The target is 4a-hydroxytetrahydrobiopterin dehydratase from Pichia sorbitophila.

Target sequence: MSMNSNKAVREVLGKGAINELLLKLNYNRKNPTWKLVAYENTNKSGCCLESSLKFRNFSRTWDFLNSVAGVAHKAHHHPTIVTTYNQVSITTTTHDADNQVTMLDILLAEAINHEFDLLKEKQT

Starting nanobody, numbered sequentially rather than by an antibody scheme: EVQLVESGGGLVQAGDSLRLSCTASGRIFDTRPTAWFRQAPGKEREFVSVITWKFGFTDYADSVRGRFSISADSAKNTVYLQMNSLKPEDTAVYYCAVTRDGAVLDNYGSEEFYHWGQGTQVTVSS

All structures and binding effects described here are computed, not measured.

The first variant changes aspartate 106 to glutamine and asparagine 107 to arginine, both in the binder's CDR3. Asp106 rests against the target's Ala75 and His76 and hydrogen-bonds to the histidine, while Asn107 has no stable contact. Against the starting design, the variant is predicted to bind much more weakly. No reliable bound arrangement emerges, so neither edit can be singled out, and both are dropped.

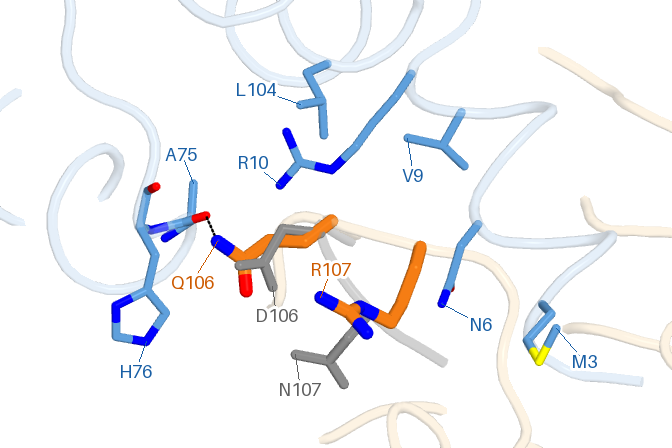
Aspartate 106 to glutamine and asparagine 107 to arginine near the target's Asn6, Ala75 and His76, with old side chains gray, new ones orange and target residues blue. These views use one predicted model apiece and draw its polar contacts as dashes; the text goes by what most predictions agree on, which may be fewer bonds.

The next variant changes phenylalanine 29 to methionine in CDR1, aspartate 59 to glutamine in CDR2 and arginine 100 to valine in CDR3. Phe29 has no lasting contact, Asp59 hydrogen-bonds to the backbone of the target's Ala8, and Arg100 sits near the like-charged target Lys74. Once these edits are introduced, the nanobody is predicted to be a far weaker binder. Gln59 only leans on Ala8, and the binder's Lys54 also loses its hydrogen bond to the backbone of target Lys24. These losses may outweigh any relief of charge repulsion, and the starting design stays.

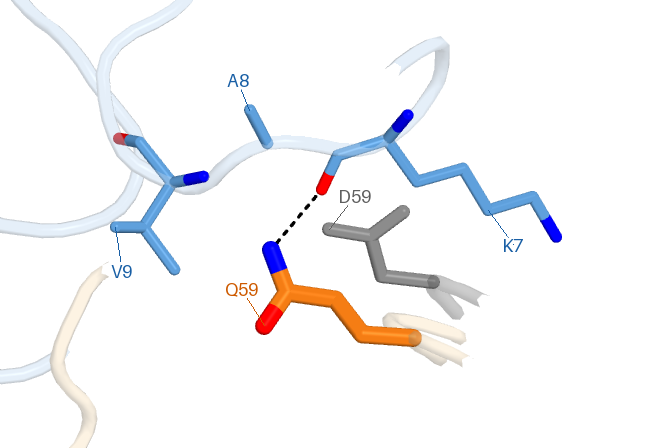
Aspartate 59 to glutamine beside the target's Lys7, Ala8 and Val9.

Phenylalanine 55 to serine and phenylalanine 57 to methionine, in CDR2, come with aspartate 101 to threonine in CDR3. Phe55 lies in a largely nonpolar helical patch formed by the target's Leu21, Lys24, Leu25, Met103, Ile106, Leu107 and Glu110. Phe57 touches the target's Ala8, Val9 and Met103, and Asp101 its His114. Swapped into the starting design, the edits severely impair predicted binding, and are discarded. The complex cannot be modelled with confidence. A small, polar serine would leave the patch unfilled, a plausible cause, though the other edits may contribute.

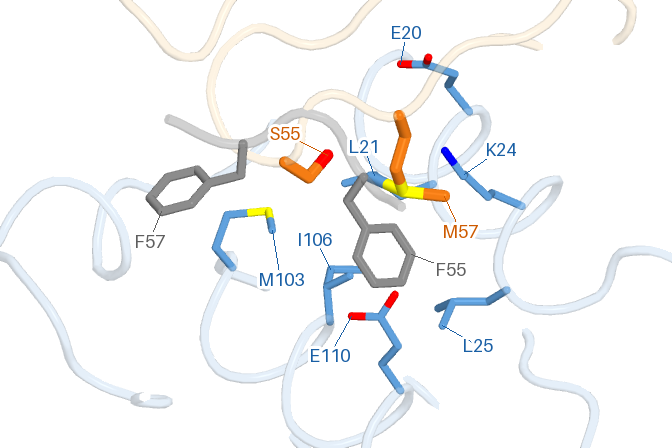
Phenylalanine 55 to serine and phenylalanine 57 to methionine, with the target's Leu21, Leu25, Met103 and Ile106.

Tryptophan 53 to alanine in CDR2 is paired with glycine 102 to tyrosine in CDR3. Trp53 has no stable contact, and Gly102 just grazes the target's Ala111 and His114. The predicted consequence for complex formation is a gain, making this the best design so far. Tyr102 lies against both of those helix residues, although the binder's Asp101 leaves His114 and contacts from its Thr31 and Lys54 are lost. The ring probably covers surface that glycine leaves bare, but Ala53 may also help indirectly.

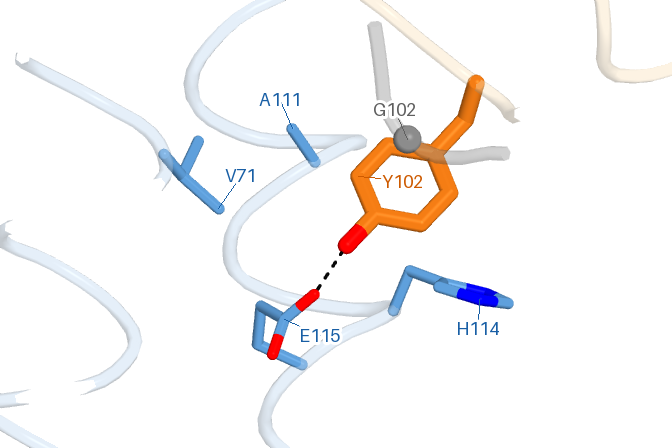
Glycine 102 to tyrosine near the target's Ala111 and His114.

The following variant changes threonine 31 to glycine and proline 33 to phenylalanine in CDR1, and aspartate 106 to glutamine. Neither CDR1 residue now holds a contact, and Asp106 rests on the target's His76. Here the prediction is that binding goes up, and all three edits are carried forward. The binder shifts, giving up some contacts, and Phe33 meets the target's Leu107. Gln106 hydrogen-bonds to the target's His76 and the backbone of its Lys74, while its own backbone bonds to target Asn6. Added nonpolar contact and the longer amide's reach may both help. Glutamine here is evidently tolerated, so the first variant's result likely reflects Arg107 or the different background.

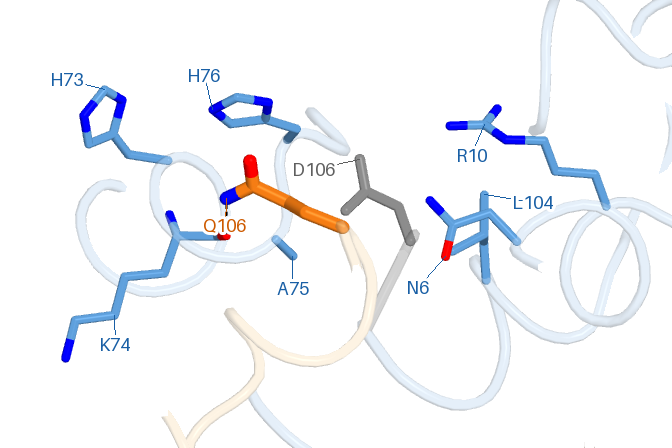
Aspartate 106 to glutamine among the target's Asn6, Lys74, Ala75 and His76.

Within CDR3, tyrosine 102 to isoleucine, leucine 105 to phenylalanine and tyrosine 108 to arginine are tried together. On the target, Tyr102 touches Leu107 and Ala111, Leu105 touches Leu104 and Leu107, and Tyr108 touches Asn4. This variant and the best design so far are predicted to bind about equally, so the edits are not kept. In a shifted pose, Ile102 and Phe105 both still cover the target's Leu107, and Gln106 finds other hydrogen-bond partners. One set of nonpolar contacts seems to substitute for another.

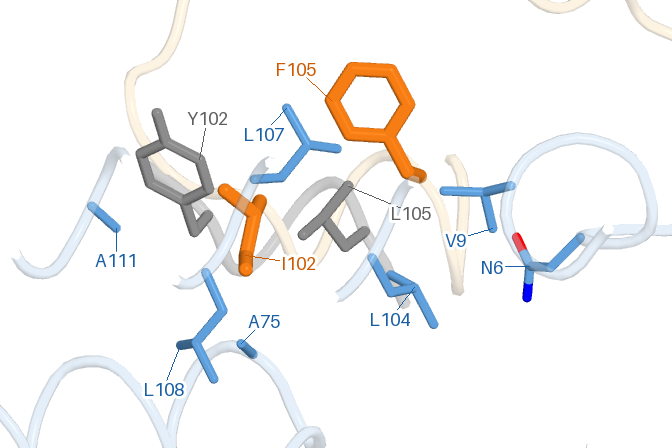
Tyrosine 102 to isoleucine and leucine 105 to phenylalanine around the target's Val9, Leu104, Leu107 and Ala111.

Asparagine 107 to tyrosine alters a CDR3 residue that only brushes the target's Asn4 and Asn6. With this edit, the nanobody is predicted to be neither a tighter nor a weaker binder, and asparagine stays. The ring reaches the target's Ser2 and Ser5, but contact with this polar, possibly mobile end of the chain appears to be worth little.

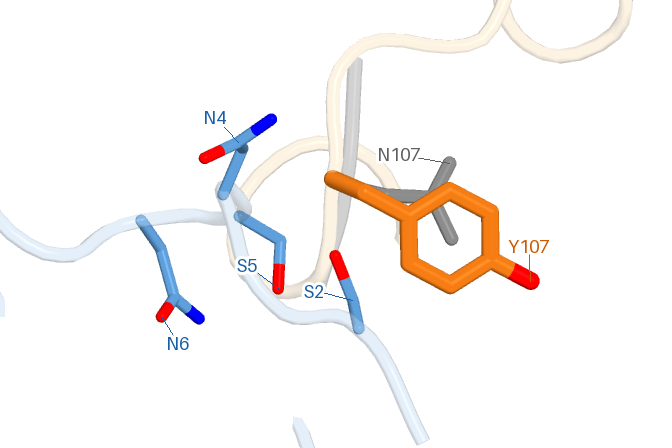
Asparagine 107 to tyrosine beside the target's Ser2, Asn4, Ser5 and Asn6.

Phenylalanine 55 to glutamine is combined with arginine 100 to glutamine and leucine 105 to tyrosine. Phe55 fills its nonpolar patch, Arg100 now lies against the target's His114, and Leu105 against its Leu104 and Leu107. Placed in the best design so far, the edits greatly impair predicted binding and are set aside. Gln55 retains only the target's Leu107, Gln100 has no stable partner, and Tyr105 moves to target Lys74. The pose shifts, and Gln106 loses hydrogen bonds. Uncovering so much nonpolar surface is a likely part of the cost.

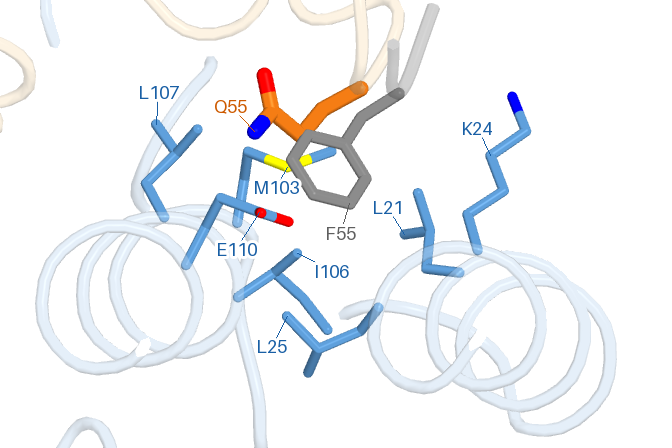
Phenylalanine 55 to glutamine, with the target's Leu21, Leu25, Met103, Ile106 and Leu107.

Threonine 52 to valine changes a CDR2 residue that makes only slight contact with the target's Leu107. The modelled effect on complex formation is a gain, and valine is carried forward. Val52 now sits firmly against that leucine. Because the edit stands alone, the benefit belongs to it: replacing a hydroxyl with a methyl keeps nearly the same shape and probably gives the leucine a better nonpolar partner.

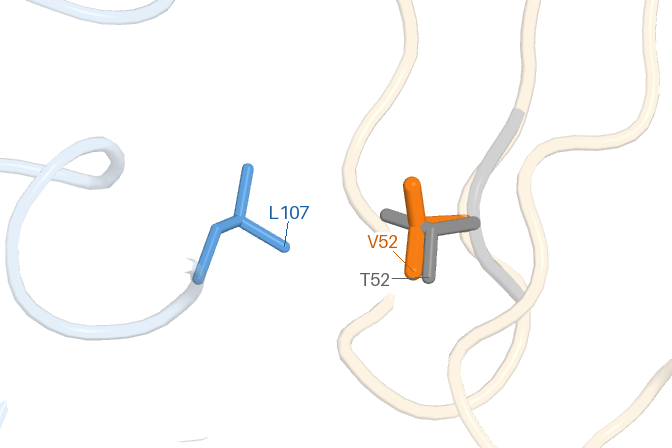
Threonine 52 to valine next to the target's Leu107.

Next come alanine 103 to serine and serine 110 to alanine, in CDR3. Ala103 touches the target's Lys74, while Ser110 has no steady partner. The prediction is essentially flat binding, and neither edit is adopted. Ser103 only skims Lys74, and the binder's Asp101 loses a salt bridge to that lysine. The pairing seems to contribute little, as is common for charges exposed to water.

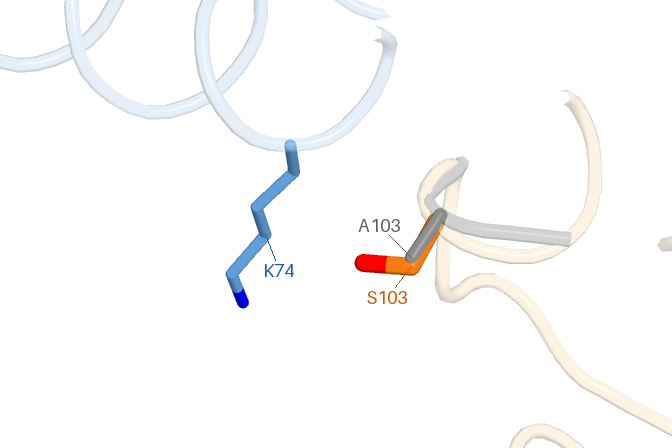
Alanine 103 to serine beside the target's Lys74.

Another variant changes phenylalanine 55 to tyrosine, phenylalanine 57 to tyrosine and leucine 105 to arginine. All three original residues cover mostly nonpolar target surface: Phe55 around Leu21 and Leu25, Phe57 at Ala8, Val9 and Met103, and Leu105 at Leu104 and Leu107. Compared with the best design so far, the variant is predicted to bind far more weakly and is dropped. Tyr55 hydrogen-bonds to the target's Glu110 but loses its Met103 and Leu107, and Tyr57 loses its Ala8. Arg105 leaves the leucines to bond with target His76. The new hydrogen bonds apparently do not repay the lost packing.

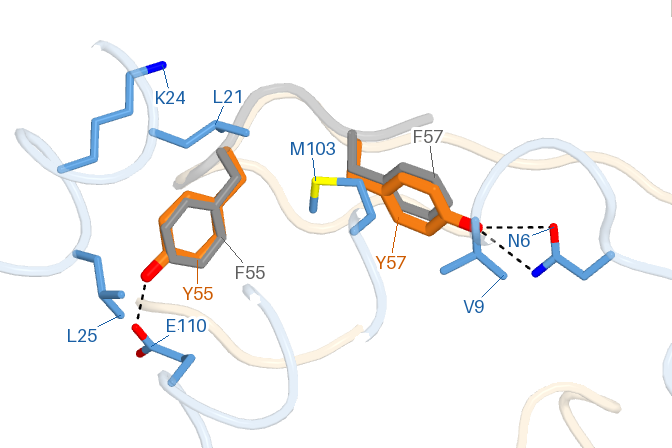
Phenylalanine 55 to tyrosine and phenylalanine 57 to tyrosine near the target's Val9, Leu21, Met103 and Glu110.

Phenylalanine 57 to tyrosine is then paired with aspartate 30 to serine in CDR1. Asp30 grazes the target's Glu110, and Phe57 touches its Ala8, Val9 and Met103. Once the pair is introduced, the nanobody becomes a weaker binder in the prediction, so both are left behind. Ser30 holds no contact, and, as in the previous variant, both Tyr57 and the binder's Asp59 come away from Ala8. The repetition suggests that the added hydroxyl fits poorly, although it is never tested alone.

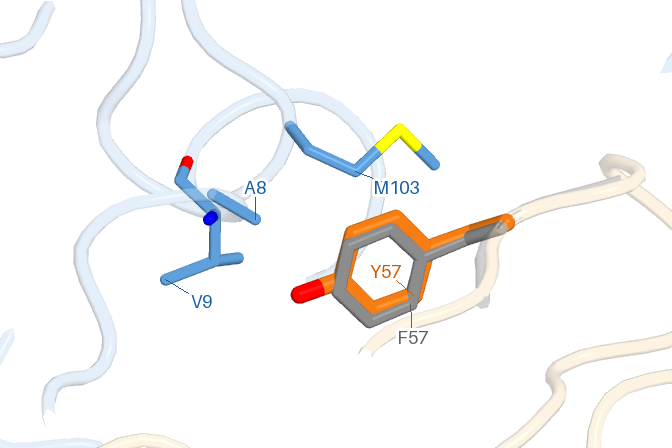
Phenylalanine 57 to tyrosine against the target's Ala8, Val9 and Met103.

Alanine 103 to serine returns, now with glutamate 112 to tyrosine and tyrosine 114 to glycine, also in CDR3. Of the old residues, only Ala103 has a steady contact, with the target's Lys74. Together the edits boost predicted binding, and the variant becomes the best design so far. Neither Tyr112 nor Gly114 settles on the target. The backbone of Gln106 regains a hydrogen bond to target Asn6, while the Asp101 salt bridge again disappears. These contacts do not readily explain the gain; an effect on loop shape is possible.

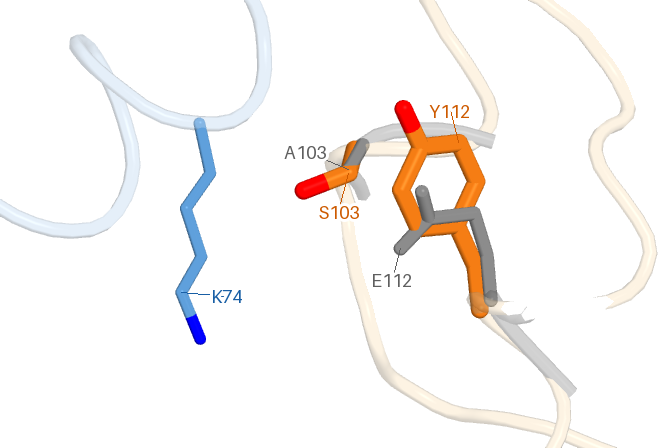
Alanine 103 to serine and glutamate 112 to tyrosine, with the target's Lys74.

Aspartate 101 to glutamine is tried with glutamine 106 to tyrosine. Asp101 lightly touches the target's Lys74, whereas Gln106 hydrogen-bonds to its Asn6, Lys74 backbone and His76. The computed consequence is a large loss of binding, and the edits are discarded. Gln101 remains marginal. Tyr106 keeps the backbone bond to Asn6 and still rests on His76, but the other hydrogen bonds vanish, and Leu105 slips off the target's Ala75 and Leu104. The ring probably cannot reproduce the amide's bonding geometry.

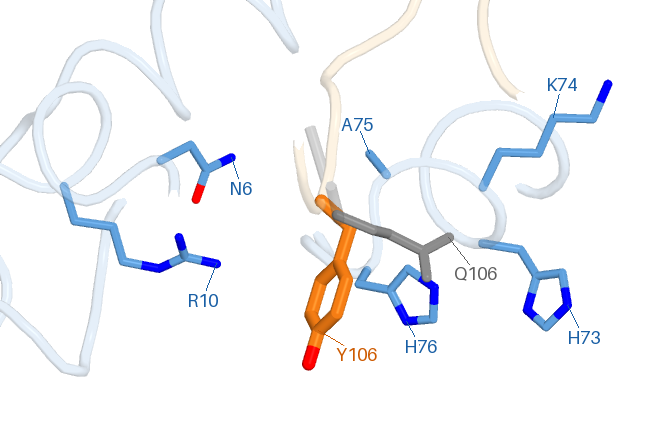
Glutamine 106 to tyrosine among the target's Asn6, Lys74 and His76.

Serine 103 to alanine reverses an earlier edit, at a residue in faint contact with the target's Lys74. Predicted binding is about flat, and serine stays. Ala103 is equally peripheral, and the Asp101 salt bridge returns without evident benefit. The earlier gain therefore probably comes from the binder's Tyr112, Gly114 or both.

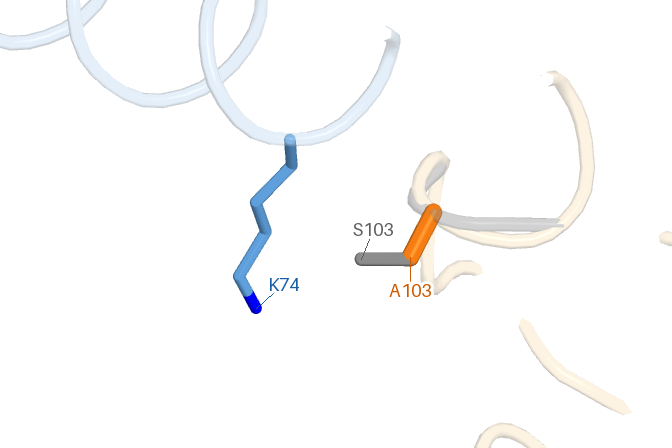
Serine 103 to alanine next to the target's Lys74.

Arginine 100 to serine accompanies aspartate 101 to phenylalanine. Arg100 lies against the target's His114, and Asp101 brushes its Lys74. Set against the best design so far, the variant is predicted to bind more weakly and is not kept. Ser100 holds no contact, and Phe101 adds little. The pose shifts, taking Leu105 off the target's Ala75, Leu104 and Leu107. The long arginine may help keep CDR3 seated, though the two edits cannot be separated.

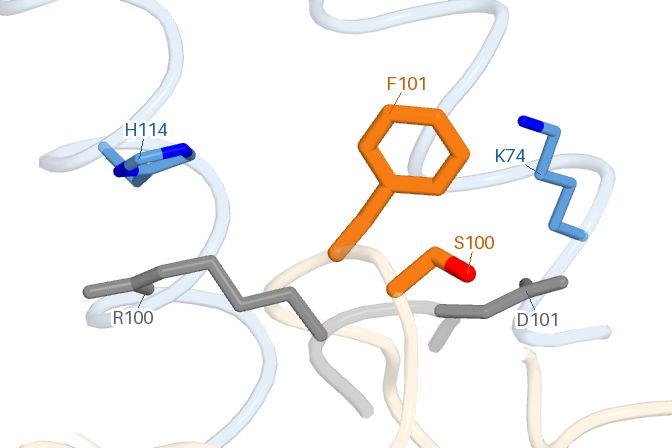
Aspartate 101 to phenylalanine and arginine 100 to serine, with the target's Lys74 and His114.

Phenylalanine 55 to arginine is combined with arginine 100 to serine and asparagine 107 to leucine. Phe55 occupies its nonpolar patch, Arg100 touches the target's His114, and Asn107 grazes its Asn6. With these edits, the nanobody is predicted to be a much weaker binder, and they are dropped. No trustworthy pose is found. Burying a charge among the target's leucines is a likely cause, though not an isolated one.

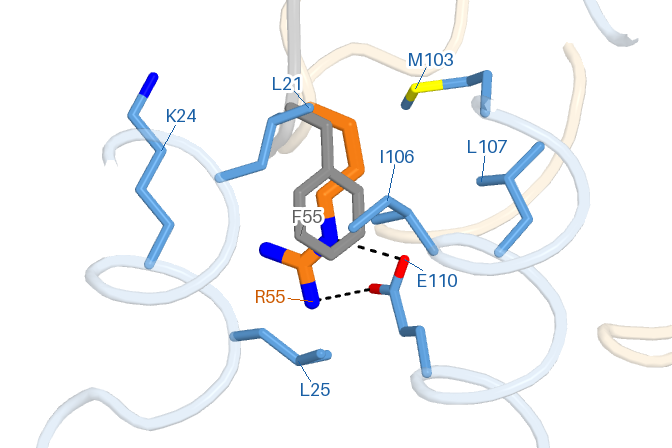
Phenylalanine 55 to arginine, with the target's Leu21, Lys24, Leu25, Met103 and Leu107.

The best design overall is the variant that introduces Ser103, Tyr112 and Gly114, on top of Gly31, Phe33, Val52, Ala53, Tyr102 and Gln106. It is predicted to bind far better than the start, with a confidently modelled interface.

Final sequence: EVQLVESGGGLVQAGDSLRLSCTASGRIFDGRFTAWFRQAPGKEREFVSVIVAKFGFTDYADSVRGRFSISADSAKNTVYLQMNSLKPEDTAVYYCAVTRDYSVLQNYGSEYFGHWGQGTQVTVSS

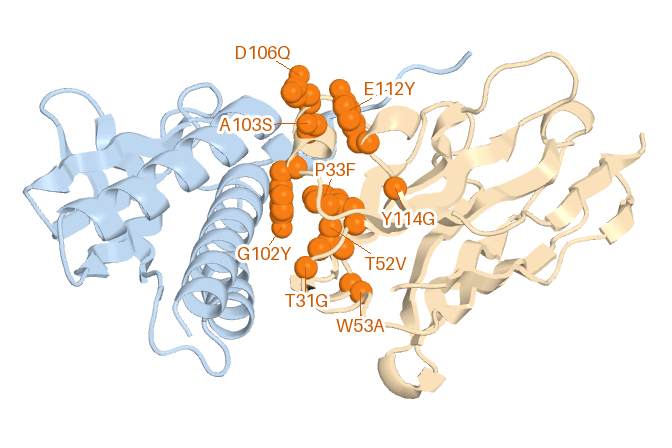
The whole final complex, with the target pale blue, the binder pale orange and side chains that differ from the start as orange spheres.

The predictions favor a binder that covers this target's nonpolar helical surface. They favor Phe55 in the patch around the target's Leu21, Leu25, Met103 and Ile106, with Phe57 over its Ala8 and Val9. Every variant that replaces either ring, even with tyrosine, has weaker predicted binding, though always alongside other edits. The target's Leu107 is best surrounded by hydrophobic side chains, here the binder's Phe33, Val52, Tyr102 and Leu105, with some latitude at 102 and 105.

Around this core, the predictions favor glutamine at binder position 106 for hydrogen bonds to the target's Lys74 backbone and His76, and retaining Arg100 against target His114. Lys54 keeps a salt bridge to target Glu110, but its worth is untested. Extra contact with the target's N-terminus and a salt bridge to its Lys74 offer little predicted benefit. The changes to avoid are polar or charged side chains at binder positions 55, 57 and 105, and any trade of snug nonpolar packing for a new hydrogen bond.